Scientist: The target is an NAD(P)-binding domain-containing protein from Gemmatirosa kalamazoonensis, and the site spans helices, strands and loops. The binder is a nanobody of 120 residues, numbered sequentially rather than by an antibody scheme.

Target sequence: MARHGVRRLVAVSAGGVGESLDRCSWAVRRMVATANLGVAYRDLAAMEATLAASDLDWCVVRPVTLVDGEPTGRARPVERYGLFSVVRRADVAAFMLAAAESPSLGSRAVMVGSG

Starting nanobody: QVQLVETGGGLVQAGGSLRLSCAASGNISNIDLMGWFRQAPGKQRELVAAIYSNGVPVYADSVKGRFTISRDNTKGSVYLQMNSLKPEDTAVYYCAARRRVRPYIYEVYWGRGTQVTVSS

This is the structural model for those sequences.
Amino acid sequence: MARHGVRRLVAVSAGGVGESLDRCSWAVRRMVATANLGVAYRDLAAMEATLAASDLDWCVVRPVTLVDGEPTGRARPVERYGLFSVVRRADVAAFMLAAAESPSLGSRAVMVGSG
Amino acid sequence: QVQLVETGGGLVQAGGSLRLSCAASGNISNIDLMGWFRQAPGKQRELVAAIYSNGVPVYADSVKGRFTISRDNTKGSVYLQMNSLKPEDTAVYYCAARRRVRPYIYEVYWGRGTQVTVSS
Repeated sequence: MARHGVRRLVAVSAGGVGESLDRCSWAVRRMVATANLGVAYRDLAAMEATLAASDLDWCVVRPVTLVDGEPTGRARPVERYGLFSVVRRADVAAFMLAAAESPSLGSRAVMVGSG
Repeated sequence: QVQLVETGGGLVQAGGSLRLSCAASGNISNIDLMGWFRQAPGKQRELVAAIYSNGVPVYADSVKGRFTISRDNTKGSVYLQMNSLKPEDTAVYYCAARRRVRPYIYEVYWGRGTQVTVSS
């Protein structure tokens, strides 16, 4: 008996996309609107909308400002995105791998920063 | 790769003024944001003011109208003019800079801090 499961996807977006904009400081909202980020944010919002319309079991990870560095294991869901909030790319990657191992992704988005 | 050095801190009476300076050295290309944070004893570090490379400033509500941030992109310097100082402004003030190293990937640097003490 072959099992036809729901396809699963963990994707990366950005803090401030969609409803997470309301959890950004005023300064971060201005950064998104007035820097070269606005076009990229529209593309990310379109990607998220495509996932939301799908039948996939998905998780969208919305990191705050990405930096390089050795993994620390400290990526976690966060409520706020300030101007100098950072999270390491390696920690976001580890968070995404852990999410992919969960039994259900929940078809939702989560903003991720450093704990 | 970027080093930040703050100057201009010190002791001042309430109502007085101070001007903080922060100089960046090293690879100062693509610094899109510079700013000032402060930390008073027993409190968390908080944003005071920041300024984008295009000159647009951001201020904490507690300092609006009293503090003015400016920057010189060619020197890699940021300045904080602090007027009408209050004892509540007493803190270590830290300079911060954010540099874009690749699309959507940044580095953030912090200075060592300078003490500002406002006596009543």

Colleague: All structures and binding outcomes here are computed estimates, and none has been tested by experiment. On the target, the helices contribute Trp26, Ala27, Arg30, Met31, Leu37, Ala40 and Arg89, the strands Thr65, Leu66, Val67 and Val86, and the loops Thr34, Asp68, Leu83 and Phe84. Each round is compared with the best design so far, the reference. At first that is the starting nanobody, which cannot be placed reliably on the target.

Scientist: The first swap is Tyr104 to Leu, in the binder's CDR3. Does it outperform the reference?

Colleague: No, they are predicted to perform alike. Leucine trades the aromatic ring for a smaller hydrophobic group, but neither design has a dependable binding position, so there are no contacts to compare. Tyr104 stays.

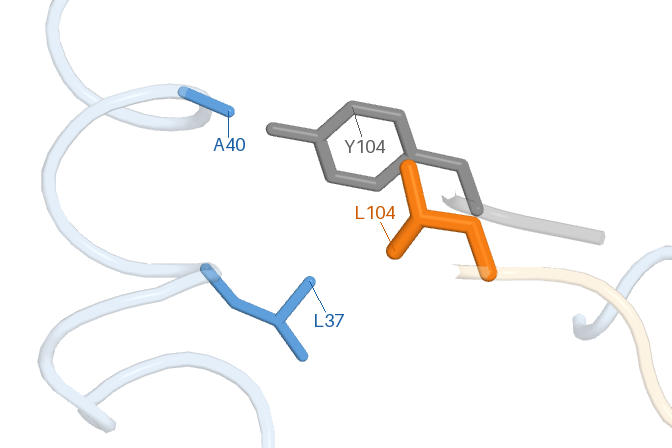
Tyr104 to Leu, with the old side chain in gray, the new one in orange, and target Leu37 and Ala40 in blue. Throughout, dashed lines are the polar contacts of just the one model drawn; the description keeps to bonds found in a majority of the models.

Scientist: What does Tyr104 to Glu do to affinity?

Colleague: Nothing meaningful; predicted affinity holds steady. A negative charge here leaves the placement just as uncertain, and the reference is unchanged.

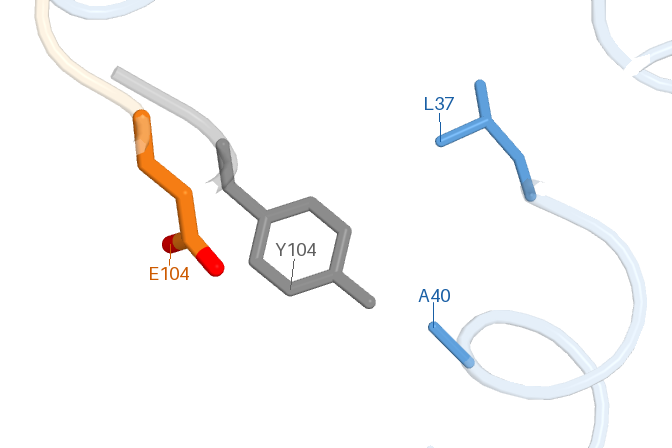
Tyr104 to Glu, shown with target Leu37 and Ala40.

Scientist: Does Arg102 to Tyr, also in CDR3, help or hurt?

Colleague: It hurts predicted binding. A neutral ring replaces a flexible, positive side chain, but with neither design reliably placed, contacts cannot explain why. Arg102 stays.

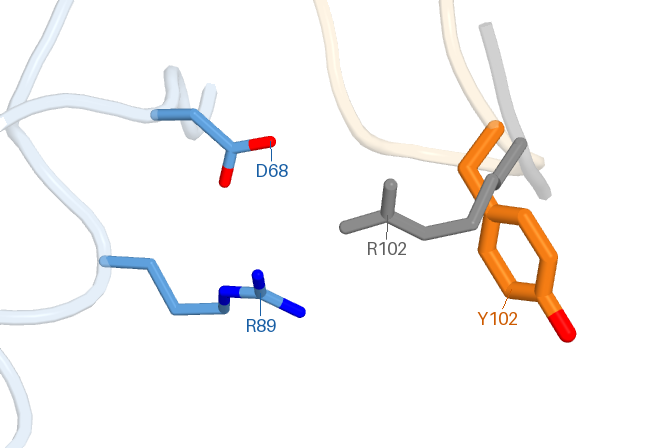
Arg102 to Tyr, shown with target Asp68 and Arg89.

Scientist: Does the Leu33 to Tyr variant, in CDR1, outperform the reference?

Colleague: Yes, it is predicted to, and it becomes the reference. The nanobody now has a defined position, with Tyr33 lying against target Met31, Leu83 and Phe84 and hydrogen bonding to the backbone of Leu83. Tyrosine plausibly suits this patch because its ring can cover nonpolar side chains while its hydroxyl reaches a polar backbone group.

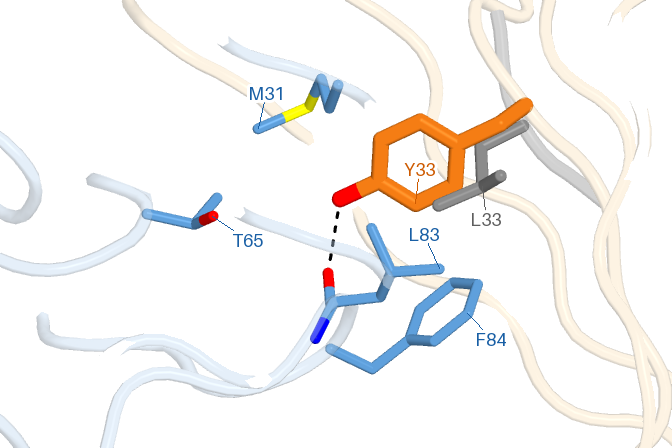
Leu33 to Tyr, shown with target Met31, Thr65, Leu83 and Phe84.

Scientist: Back in CDR3, what does Arg102 to Lys do to affinity?

Colleague: Predicted affinity holds steady. Either residue forms a salt bridge with target Asp68 while sitting near the like charge of target Arg89. That suggests the positive charge matters more than which group carries it. The reference keeps arginine.

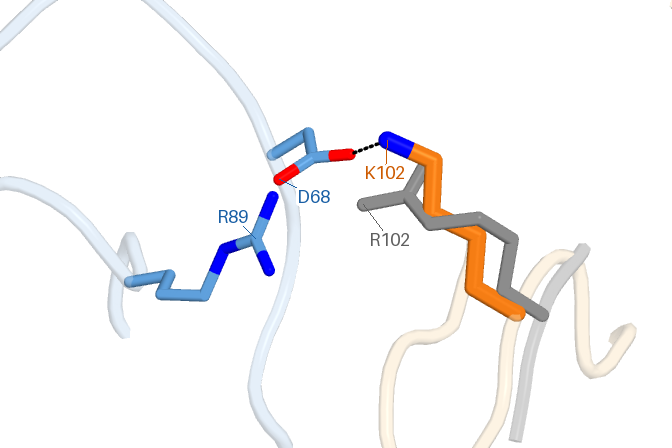
Arg102 to Lys, shown with target Asp68 and Arg89.

Scientist: Do Tyr106 to Phe and Val108 to Pro, together in CDR3, help or hurt?

Colleague: They hurt predicted binding badly. In the reference, Tyr106 rests on target Thr65 and shares a backbone-to-backbone hydrogen bond with target Leu66, while Val108 meets target Phe84 and Val86. The variant has no reliable placement. Phenylalanine retains the ring, whereas proline restricts the backbone and could distort this stretch, but the round does not separate their effects. Neither is kept.

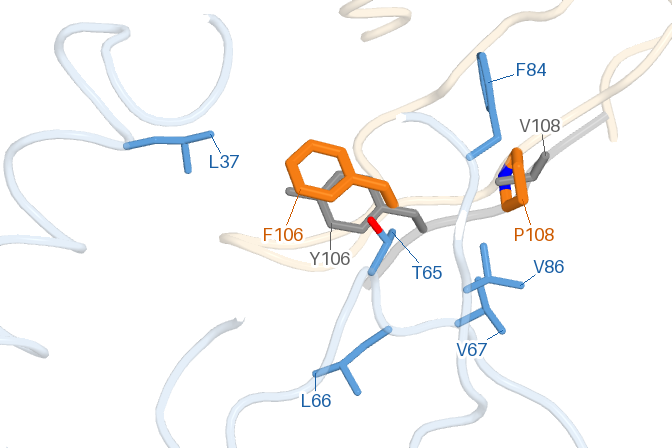
Tyr106 to Phe and Val108 to Pro, shown with target Leu37, Thr65, Leu66, Val67, Phe84 and Val86.

Scientist: Does the Tyr59 to Ile variant, in CDR2, outperform the reference?

Colleague: No, their modelled binding is alike. Both side chains only graze target Trp26, so there is probably little to gain or lose. Tyr59 stays.

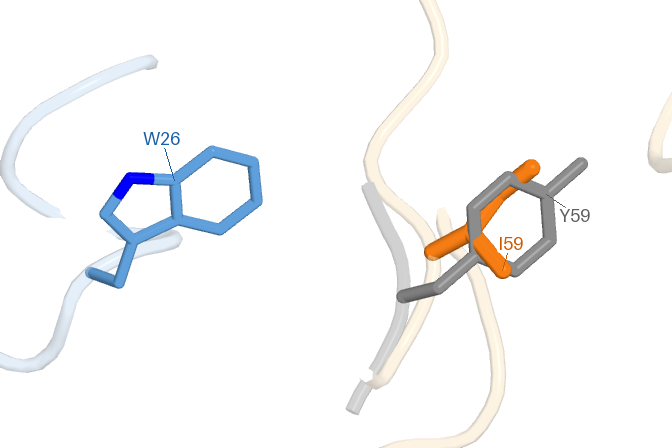
Tyr59 to Ile, shown with target Trp26.

Scientist: What does Arg98 to Ile, in CDR3, do to affinity?

Colleague: It lowers predicted affinity sharply. Arg98 hydrogen bonds to target Thr65, and with isoleucine the binding position becomes uncertain. A short, branched hydrocarbon cannot supply that bond, which suggests a need for reach and a polar tip. Arg98 stays.

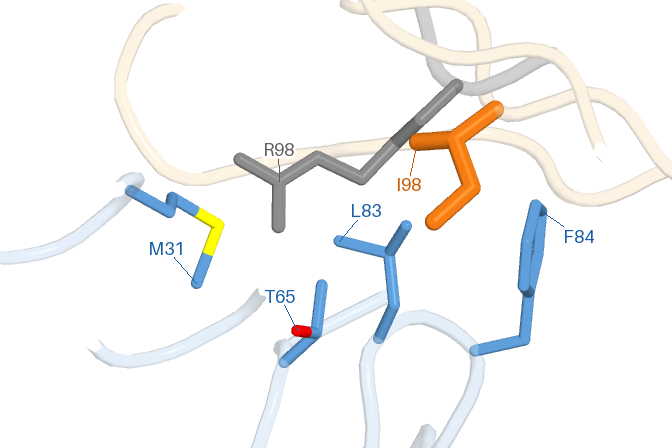
Arg98 to Ile, shown with target Met31, Thr65, Leu83 and Phe84.

Scientist: Does pairing Asn54 to Val in CDR2 with Tyr104 to His in CDR3 help or hurt?

Colleague: It hurts greatly in the prediction, and the complex is no longer well defined. Beforehand, Asn54 only brushes target Thr34, and Tyr104 is at the edge of contact with target Ala40 and Leu66. Such light contacts do not explain the loss, and neither swap can be singled out. Both are dropped.

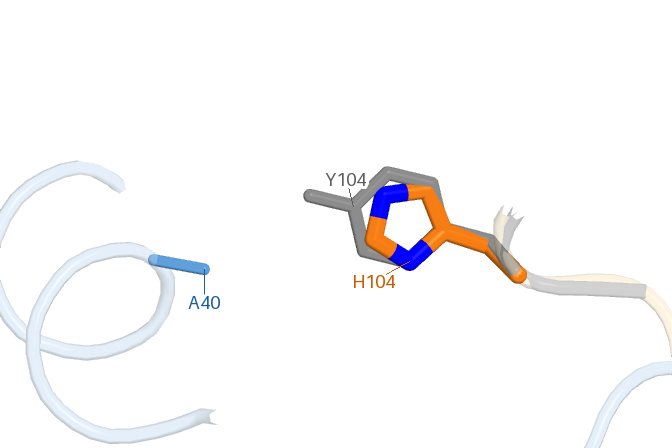
Tyr104 to His, shown with target Ala40.

Scientist: Does Tyr33 to Val, in CDR1, give a variant that outperforms the reference?

Colleague: No, they are expected to bind about equally. Valine keeps the contact with target Phe84 but gives up Met31, Leu83 and the hydrogen bond. Meanwhile binder Arg98 gains contact with Phe84, which may compensate. So tyrosine's ring and hydroxyl appear dispensable, though the contacts do not show why valine serves better than the original leucine. Tyr33 stays.

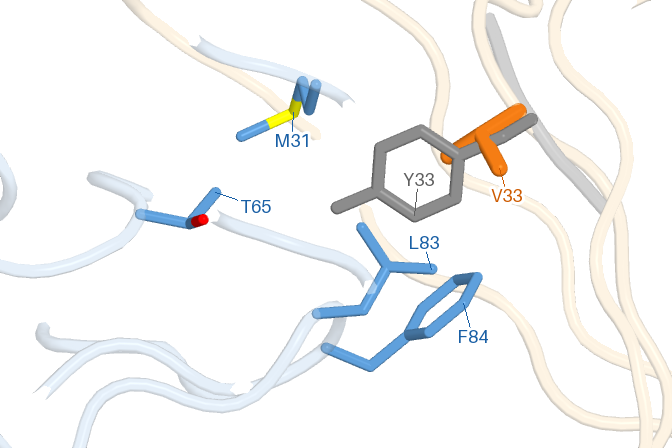
Tyr33 to Val, shown with target Met31, Thr65, Leu83 and Phe84.

Scientist: What do Tyr33 to Leu and Tyr59 to Gly together do to affinity?

Colleague: They lower predicted affinity. The reference has Tyr33 on target Met31, Leu83 and Phe84, and Tyr59 skimming target Trp26, while the variant cannot be placed with confidence. That resembles the earlier designs with Leu33, although glycine might also loosen CDR2. Both tyrosines stay.

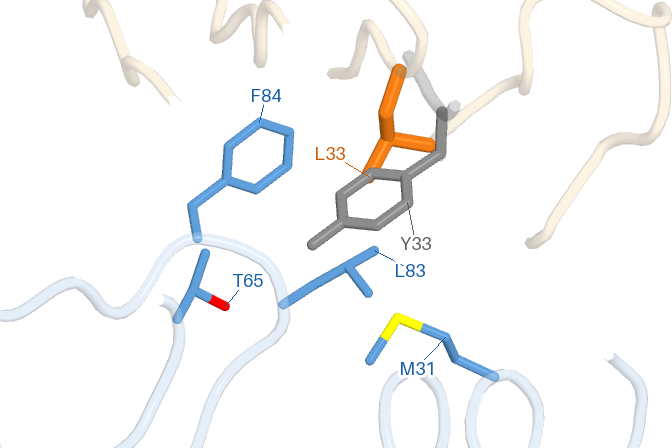
Tyr33 to Leu, shown with target Met31, Thr65, Leu83 and Phe84.

Scientist: Does Val58 to Ile, in CDR2, help or hurt?

Colleague: Neither, by the prediction. Valine sits against target Trp26 and Arg30, and the larger isoleucine also reaches Ala27. However, binder Tyr52 loses its contact with Arg30, so gain and loss may cancel. The swap is not kept.

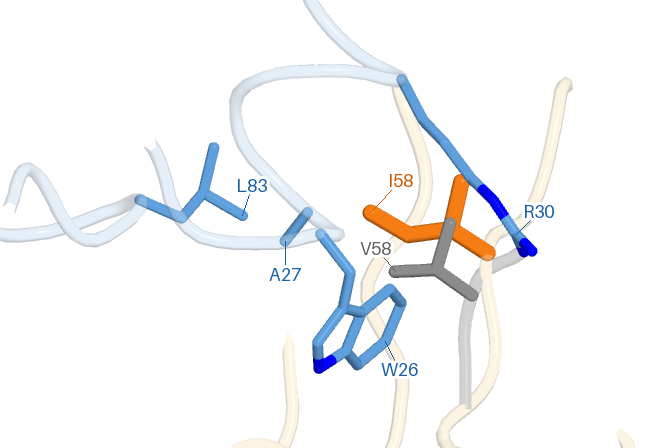
Val58 to Ile, shown with target Trp26, Ala27, Arg30 and Leu83.

Scientist: Does the Val58 to Gly variant outperform the reference?

Colleague: Yes, it outperforms it in the model and becomes the reference. Valine's packing against target Trp26 and Arg30 shrinks to a faint touch on Trp26. Elsewhere, the backbone of binder Pro57 gains a hydrogen bond to Arg30, and binder Arg98 settles against target Phe84. There are losses too: binder Tyr33 no longer bonds to the target's Leu83 backbone, and binder Tyr52 leaves Arg30. Glycine's small size and flexibility may let the CDR2 backbone approach the helix more favorably.

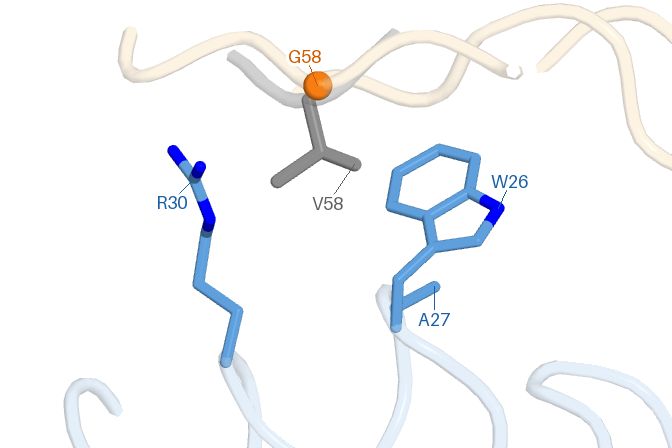
Val58 to Gly, shown with target Trp26, Ala27 and Arg30.

Scientist: What do Arg98 to Trp and Ile105 to Trp, both in CDR3, do to affinity?

Colleague: They lower computed affinity steeply. In the reference, Arg98 bonds to target Thr65 and leans on Phe84, while Ile105 fits against target Leu66 and Val67. With the tryptophans, no dependable arrangement emerges. Their bulky rings may crowd the interface, though either swap or both could be responsible. Neither is carried forward.

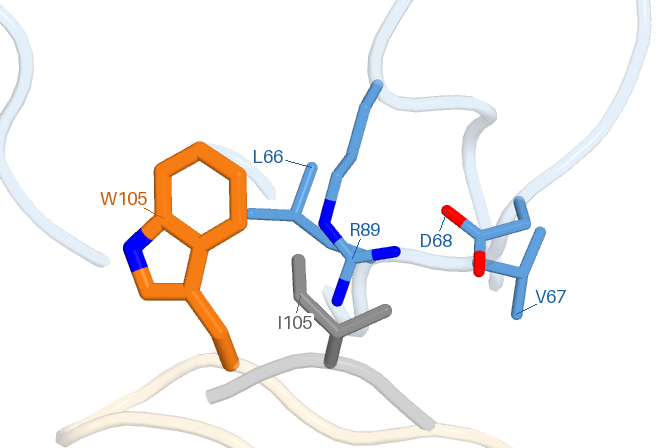
Ile105 to Trp, shown with target Leu66, Val67, Asp68 and Arg89.

Scientist: Does Ile105 to Phe on its own help or hurt?

Colleague: It hurts predicted binding severely. Isoleucine's fit against target Leu66 and Val67 gives way to an uncertain placement. Phenylalanine is hydrophobic too, so shape is the likely issue: this strand seems to accept a compact, branched side chain more readily than a broad ring. Ile105 stays.

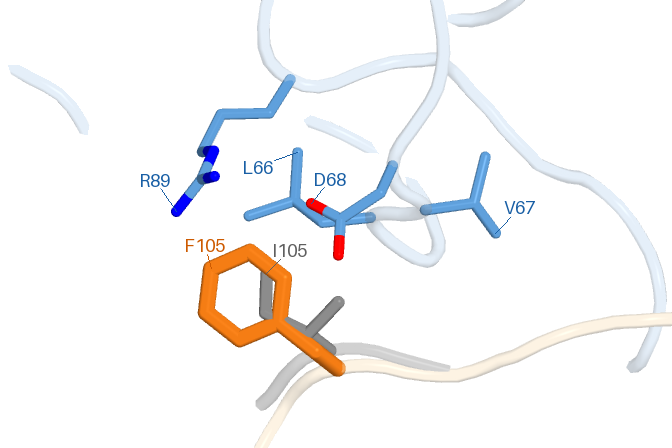
Ile105 to Phe, shown with target Leu66, Val67, Asp68 and Arg89.

Scientist: Does the variant with Pro57 to Thr in CDR2 and Arg98 to Lys in CDR3 outperform the reference?

Colleague: Yes, by a large predicted margin, and both swaps are kept. Thr57 preserves proline's backbone hydrogen bond to target Arg30. Lys98 retains arginine's bond to target Thr65 and its contact with Phe84, and adds packing against Thr65 and a hydrogen bond to the target's Leu83 backbone. Binder Tyr52 now bonds to the backbone of target Ala27 and lies against Arg30 and Met31. Threonine may relax CDR2, and lysine's smaller tip may fit more closely, but neither swap can be credited alone.

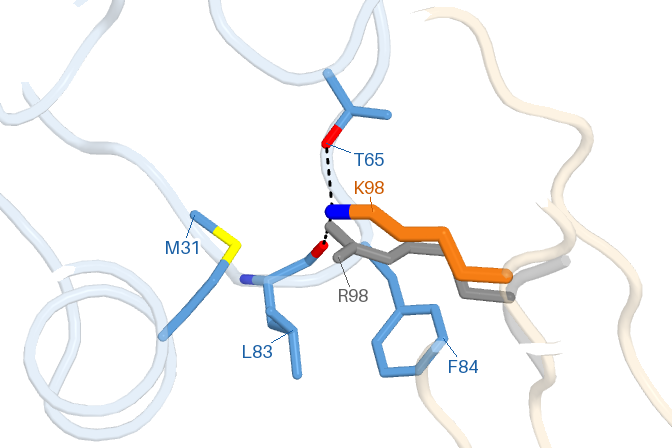
Arg98 to Lys, shown with target Met31, Thr65, Leu83 and Phe84.

Scientist: Which design is best overall?

Colleague: That one, which carries Leu33 to Tyr, Pro57 to Thr, Val58 to Gly and Arg98 to Lys. It is predicted to bind far better than the start, and its interface is modelled with confidence.

Final nanobody: QVQLVETGGGLVQAGGSLRLSCAASGNISNIDYMGWFRQAPGKQRELVAAIYSNGVTGYADSVKGRFTISRDNTKGSVYLQMNSLKPEDTAVYYCAAKRRVRPYIYEVYWGRGTQVTVSS

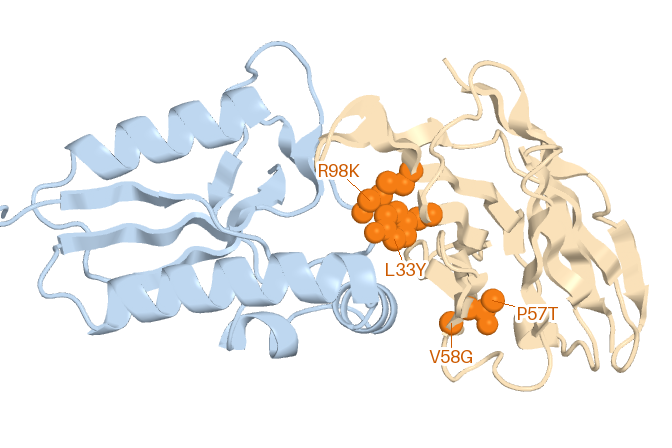
The whole final complex, with the target in pale blue, the binder in pale orange, and side chains that differ from the start as orange spheres.

Scientist: So what does this target want from a binder?

Colleague: The predictions favor nonpolar cover for its aromatic residues. Target Phe84 is met by binder Ala96, Lys98 and Val108, along with framework Phe37 and Trp110, and target Trp26 by binder Leu47, Ala50 and Ala60. Most of those positions are never varied, so their roles rest on the modelled structure. Binder Tyr33 covers target Met31 and Leu83, and valine does about as well there in the round that tries it.

In CDR3, they favor a long, positive hydrogen bond donor at 98 for target Thr65, arginine or lysine at 102 for target Asp68, isoleucine at 105, and a backbone at 106 that pairs with target Leu66. In CDR2, they favor glycine at 58, a backbone bond from 57 to target Arg30, and Tyr52 against the helix, with Thr57 and Lys98 supported only as a pair.

They argue against leucine at binder position 33, isoleucine at 98 and aromatic bulk at 105. Tryptophan at 98, Phe106 with Pro108, and Val54 with His104 are also disfavored, though that evidence comes only from combined swaps.